Designing a minibinder against orotate phosphoribosyltransferase

The starting design is a 71-residue minibinder with four helices that sits against loops and helices of orotate phosphoribosyltransferase from Pseudomonadota. Every structure and every effect on binding described here is a computed prediction rather than a measurement.

Target sequence: MLCAAANGGDLAICPECLKDMPWHRQSACPQCGLASSDNHICGHCLKSPPAFDSTHALFRYEYPLDAMLQHYKYRQTLNIAKTFSELMTASFPLDQPFDRIIPMPLHPKRLAERGFNQSVEIARLLSKRLRMPLDSGACTRIKFSPPQASLPLKTRIKNMRGAFHCDATLSGERVMLVDDVMTTGASLHELAATVKSAGASHVECWVVARTLPR

Starting binder sequence: MTFEEFKKLFKERFGDRSVEDMTEAELMEFFKENGIKLSELSQEELMEILEVLGPGMEMILQDLRLDEKYQ

In silico complex, binder last:
Amino acid sequence: MLCAAANGGDLAICPECLKDMPWHRQSACPQCGLASSDNHICGHCLKSPPAFDSTHALFRYEYPLDAMLQHYKYRQTLNIAKTFSELMTASFPLDQPFDRIIPMPLHPKRLAERGFNQSVEIARLLSKRLRMPLDSGACTRIKFSPPQASLPLKTRIKNMRGAFHCDATLSGERVMLVDDVMTTGASLHELAATVKSAGASHVECWVVARTLPR
Amino acid sequence: MTFEEFKKLFKERFGDRSVEDMTEAELMEFFKENGIKLSELSQEELMEILEVLGPGMEMILQDLRLDEKYQ
Repeated sequence: MLCAAANGGDLAICPECLKDMPWHRQSACPQCGLASSDNHICGHCLKSPPAFDSTHALFRYEYPLDAMLQHYKYRQTLNIAKTFSELMTASFPLDQPFDRIIPMPLHPKRLAERGFNQSVEIARLLSKRLRMPLDSGACTRIKFSPPQASLPLKTRIKNMRGAFHCDATLSGERVMLVDDVMTTGASLHELAATVKSAGASHVECWVVARTLPR
Repeated sequence: MTFEEFKKLFKERFGDRSVEDMTEAELMEFFKENGIKLSELSQEELMEILEVLGPGMEMILQDLRLDEKYQ
């Protein structure tokens, strides 16, 4: 295995390890990236359409990618971010340019712990490779005061619909959202809804990994 | 803890109550009673819990994980 940072202190994905990665190549819903028949829109997206228009993922969130992403989140290695940005550029369709690239804002407590936002690093490298504008400041994660523990969870769920704020005017723009892992799609949905409320006409999610059920 | 154990314990504790009508305190007490530490859950375990609680709970659980880690 030639993928391990332990060999030289830098995390890089060698061609042999790259071949064995859990590539997300199965038929998948074009909107949310979950497995689907013949790349049809899945039943969940038909019933409750997400705010984002499409999702592109390099990998399933499986071994060894899951371990690599945990290491990246806490050790920041530019080689890993560069590799992901190169793979995305080579793998994902780009029929029209994006007007801006917006990385998923990291929760302030998580940013303080890690010292960097991994989605910003990937987005910055994508911006450079694709020559499309990065806007890492357009959207912020709103810090809510802790709700009273005695209140129903439905109140907290409702407040998560306002979890992001966008300061930019995005009228008519095509926007790329960047994140490392799409779990249920809840956070990308809320961010996409926020940028569409700011006027974006088309929103695509570019993620390193998609978590699949089971 | 396995996913089937989680489902059984959750049903025993809350029956058919809607998750939306539960309080955060009730949910956190359930986790504590059953030795579930949110900050230690794997991604797979988190997805299994979300199958019971609903996808709307993902961002809430992630925030609760952060609070648990830094309290």

The binder's E20 to A25 stretch forms backbone hydrogen bonds with target A149, L153 and K154. On helix 3, binder Q43 and M47 meet target T183 and T211. On helix 4, binder E58 hydrogen-bonds to target T183 and T184, while binder M57, M59 and I60 cover a hydrophobic patch of target L153, I157, M160 and F164. Each mutant is built from and compared with the current lead, the best design so far.

What happens when the binder takes E24W and D63M? The result is a large predicted loss. In the starting design, binder E24 forms a salt bridge with target R156, and binder D63 pairs with target R141 and R156. Neither replacement is charged, and the mutant cannot be placed reliably. These arginines probably favor acidic partners, though either edit could be responsible.

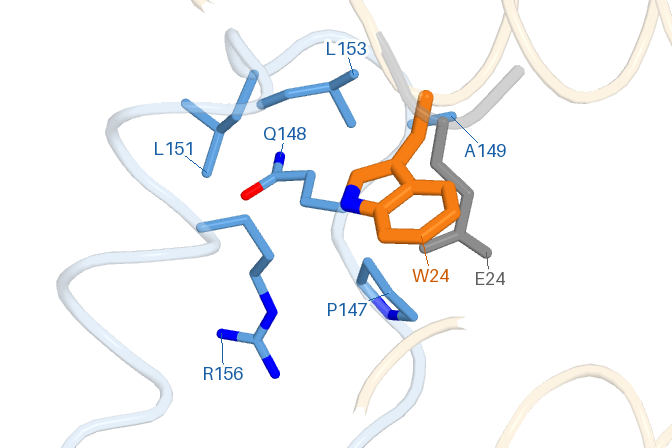
Binder edit E24W near target A149, L153 and R156, with the old side chain gray, the new one orange and target residues blue. Dashes in these pictures mark polar contacts in a single prediction; a bond that most other predictions lack is treated as absent in the text.

How do M22I and G56E fare? They bring a predicted gain, and this mutant becomes the current lead. Binder I22 keeps the backbone hydrogen bond to target L153. Binder E56 rests against target I157, which glycine only grazed. Added contact and a steadier helix 4 are plausible reasons, since glutamate suits helices better than glycine does, but I22 may also contribute.

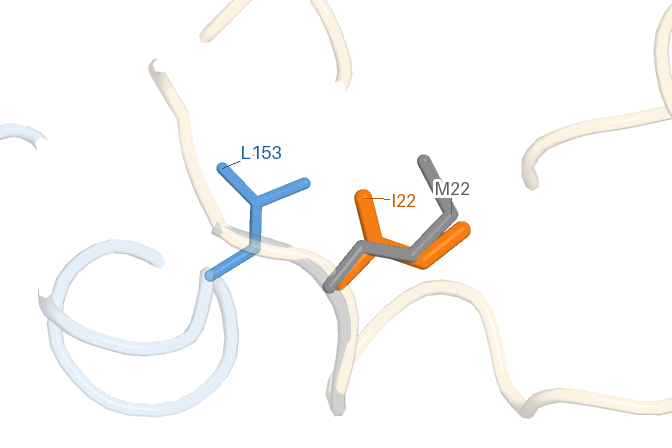
Binder edit M22I beside target L153.

What do E51M and Q62M do? They yield a large predicted gain, and both are carried forward. Binder M51 settles against target P213, which glutamate hardly reached, while position 62 gives up its hydrogen bond to target R110. Binder M47 gains contact with target P213, and binder L50 with target T184. Better nonpolar packing along helix 3 may outweigh what disappears: salt bridges from binder D63 and D67 to target R156 and K109, respectively, and binder M59's contact with target A186.

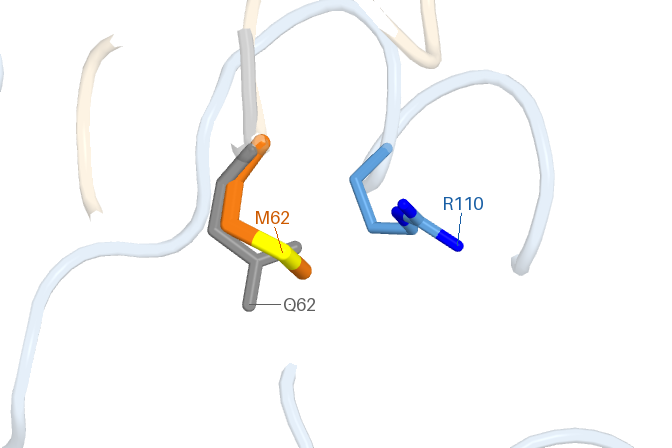
Binder edit Q62M beside target R110.

What follows from combining E44W, M47L, P55S and M59Y? A large loss is predicted, so the current lead stays. All four positions keep their partners, and binder Y59 additionally reaches target R141, A163 and E190. Salt bridges form elsewhere, but binder E58 loses its hold on target T183, and binder Q43 its hydrogen bond to target T211. The new side chains may shift the binder enough to spoil these polar contacts.

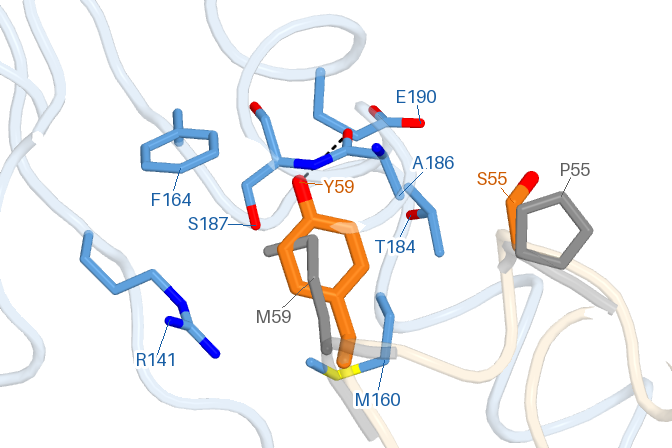
Binder edits M59Y and P55S with target R141, M160, F164, T184 and E190.

How does the design respond to E20D and E58G? It suffers a large predicted loss, with no dependable binding arrangement. Binder E20 bonds to target L153 and K154 through its backbone, which aspartate could in principle also do. Glycine, however, removes the E58 side chain that hydrogen-bonds to target T183 and T184, and may loosen helix 4. E58G is the likelier cause, though it is not tested alone.

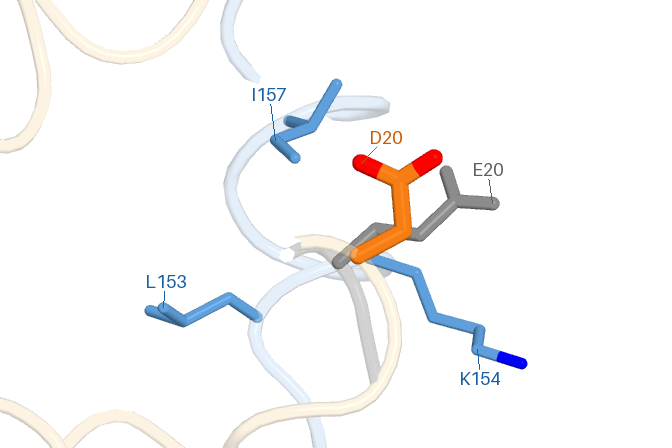
Binder edit E20D, laid onto the earlier design's pose, near target L153, K154 and I157.

What is the effect of F3K and S39A? The pair gives a predicted loss. Neither binder position, in helix 1 and a loop respectively, touches the target consistently before or after. Binder D67 and K69 even gain salt bridges to target K109 and E113, so the contacts do not explain this result.

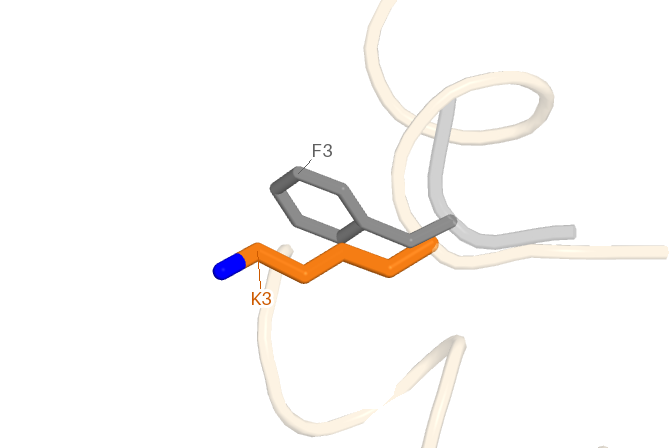
Binder edit F3K, with no target residue close enough to be drawn.

What comes of E56R with M59E? The prediction is a large loss, and the binder's placement becomes uncertain. In the current lead, binder E56 lies against target I157, and binder M59 against target M160, F164 and S187. Burying a charge in that mostly nonpolar site is probably costly, and arginine at 56 may also suit this basic stretch of the target poorly.

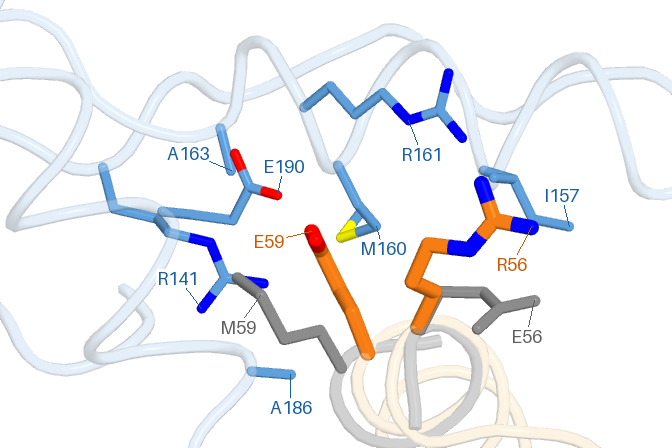
Binder edits M59E and E56R, laid onto the earlier design's pose, near target R141, I157, M160, R161 and E190.

And if M47D accompanies M59Y? A large predicted loss results, without a trustworthy pose. Aspartate puts a short, charged group where binder M47 lay across target T183, T211 and P213. Tyrosine puts a rigid ring where flexible binder M59 fitted against target M160 and F164. Either mismatch could account for the outcome.

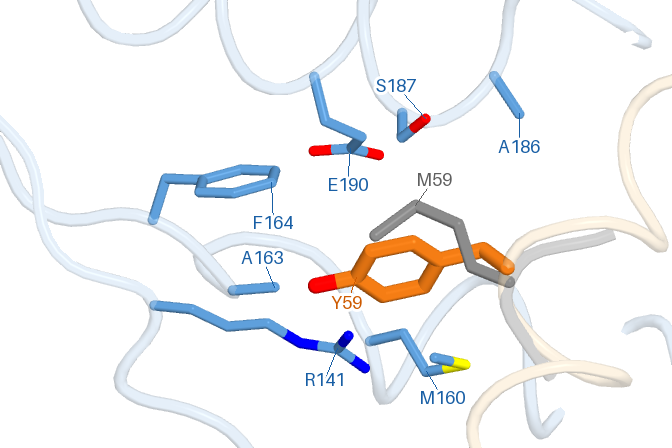
Binder edit M59Y among target R141, M160, F164, S187 and E190.

Where do V19T and D21R leave the design? They leave it with a large predicted loss. Binder position 19 only brushes target L153 in either form. Binder R21 forfeits aspartate's salt bridge to target K154 and merely skims target P152. Binder Q43 also loses its hydrogen bond to target T211, although the backbone of binder P55 gains one to target T184. Reversing the charge beside a lysine is a plausible cause.

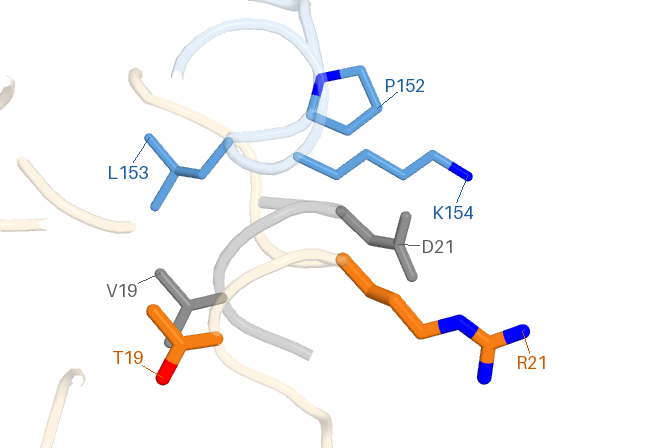
Binder edits D21R and V19T near target P152, L153 and K154.

What if the edits are M47G and M59R? The predicted loss is large, and the binder adopts a different pose. Binder G47 lacks methionine's packing against target T183, T211 and P213. Binder R59 leaves the site at target M160 and F164 to hydrogen-bond with target N117 and S119. The move suggests that one or both methionines help fix the binder's position.

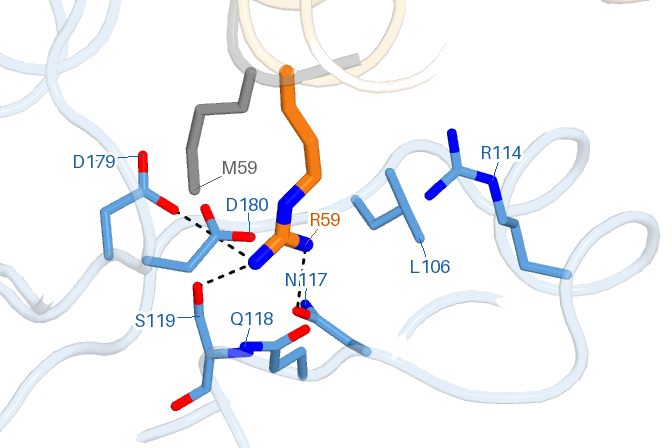
Binder edit M59R, with the old binder laid onto the new pose, near target N117, S119, D179 and D180.

How do E20I and D21N compare with the current lead? They come out as a predicted loss. Binder I20 retains the backbone hydrogen bonds to target L153 and K154 and adds contact with target I157. Neutral binder N21 cannot keep the salt bridge to target K154, and binder Q43 lets go of its hydrogen bond to target T211. Since asparagine closely matches aspartate in shape, the charge may be what matters at 21.

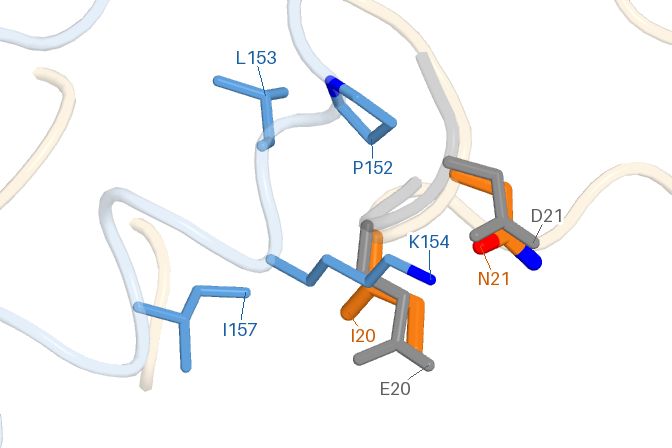
Binder edits E20I and D21N near target P152, L153, K154 and I157.

What do E48W, P55Y, E58Q and M59K produce together? They produce a large predicted loss, and no pose can be trusted. Beforehand, binder E48 leans on target R214, binder P55 and E58 meet target T184, and binder M59 contacts target M160 and F164. Added aromatic bulk, altered hydrogen bonding and a charge in the hydrophobic patch are all candidate causes.

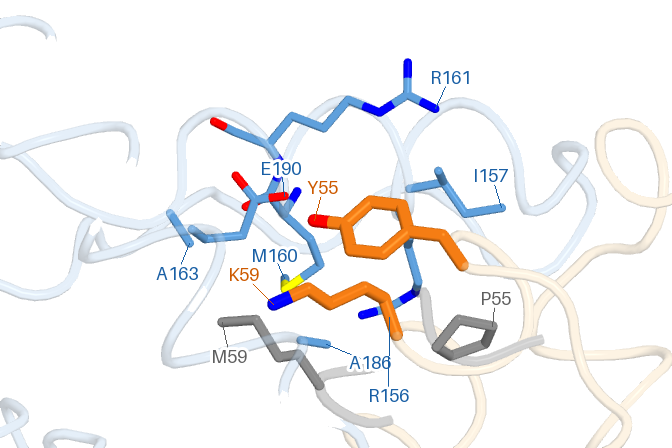
Binder edits M59K and P55Y, laid onto the earlier design's pose, near target R156, I157, M160 and E190.

How does a mutant with D21M and A25W perform? It shows a large predicted loss. Binder M21 still touches target K154 but cannot form the salt bridge. Binder W25 keeps alanine's backbone hydrogen bond and packing with target A149, and binder D63 regains its pairing with target R156. Every replacement of D21 so far accompanies a loss, which points to its charge, although tryptophan's bulk could also matter.

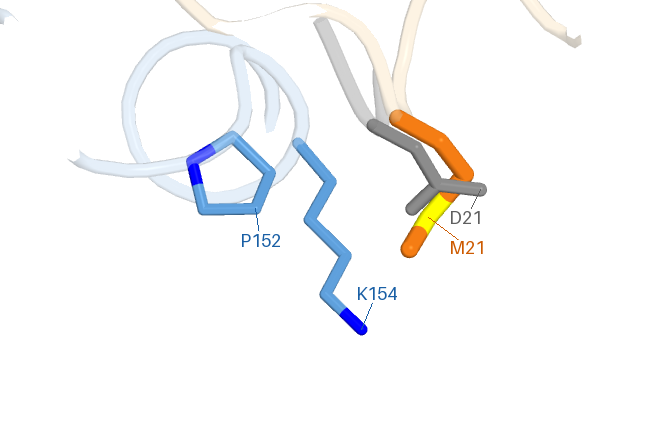
Binder edit D21M beside target P152 and K154.

What about F3K, K7H, R13Y and E48D? This set earns a predicted gain, and all four edits enter the current lead. Binder D48 forms a salt bridge with target R214, where the longer glutamate only rested against it. The three edited positions in helix 1 make no lasting target contact before or after. The salt bridge is the most visible explanation, but indirect effects remain possible. F3K has now appeared in both a loss and a gain, leaving its own effect unclear.

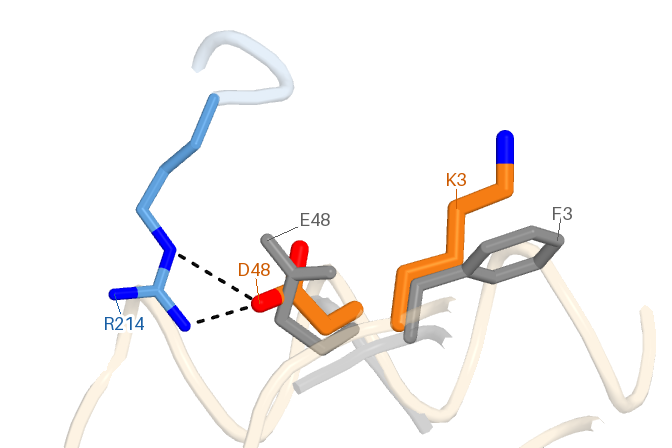
Binder edits E48D and F3K, shown with target R214.

What changes with K3F, T23S, Q43D and D63E? The outcome is a predicted loss. Binder D43 trades glutamine's hydrogen bonds to target T183 and T211, and its packing against target Y61, for a salt bridge with target K73. Binder S23 keeps contact with target S150 but not L151. Binder E63 pairs with target R156 as well as R141, and binder position 3 stays off the interface. The added salt bridges apparently do not repay the lost contacts.

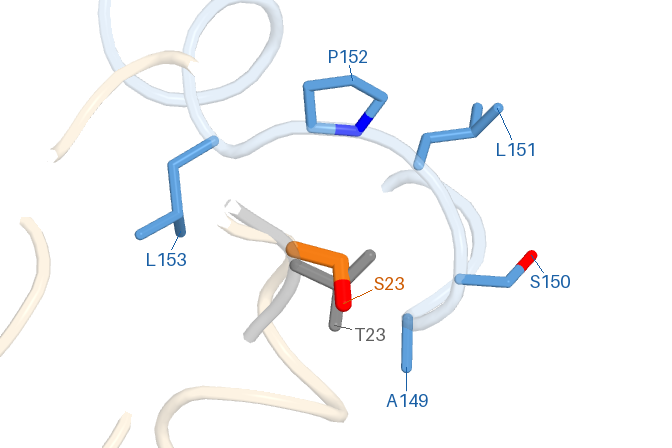
Binder edit T23S near target A149, S150, L151 and P152.

How do E24L, M47N, D48E and L50N turn out? They cause a large predicted loss and leave the binding mode unresolved. Leucine at binder 24 removes the charge that paired with target R156, and D48E undoes the shortening beside target R214. Asparagines replace the nonpolar side chains of binder M47, against target T183, T211 and P213, and binder L50, against target T184. Polarity is probably mismatched at several sites, so no single edit can be blamed.

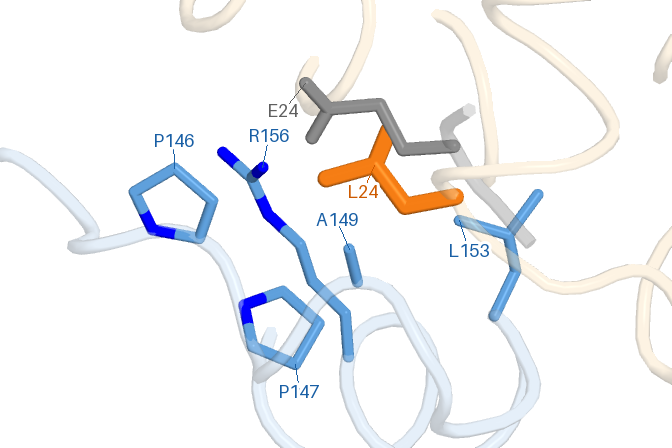
Binder edit E24L near target P147, A149, L153 and R156.

The best design overall carries F3K, K7H, R13Y, M22I, E48D, E51M, G56E and Q62M. It shows a large predicted gain over the start, and its interface is modelled with confidence.

Final binder sequence: MTKEEFHKLFKEYFGDRSVEDITEAELMEFFKENGIKLSELSQEELMDILMVLGPEMEMILMDLRLDEKYQ

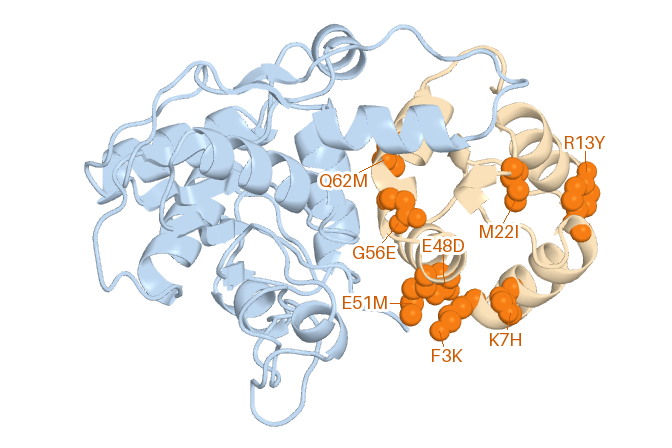
The whole final complex, with the target pale blue, the binder pale orange and side chains that differ from the start as orange spheres.

The predictions favor a binder that combines nonpolar packing with well-placed acids, although the edits always come in groups and individual roles are inferred. Binder M57, M59 and I60 cover the patch formed by target L153, I157, M160 and F164, with binder E56 also against target I157. Binder M47, L50 and M51 supply flexible, nonpolar side chains around target T183, T184, T211 and P213. Binder Q43 and E58 add hydrogen bonds to those threonines, while the backbone of binder residues 20 to 25 holds target A149, L153 and K154. Acids at binder 21, 24, 48 and 63 pair with target K154, R156, R214 and R141, respectively.

The predictions disfavor removing those acids, placing charged or aromatic residues at binder 59, putting small or polar residues at binder 47, and disturbing the hydrogen bonds to the target's threonines. Extra salt bridges elsewhere do not appear to compensate when these central contacts are lost.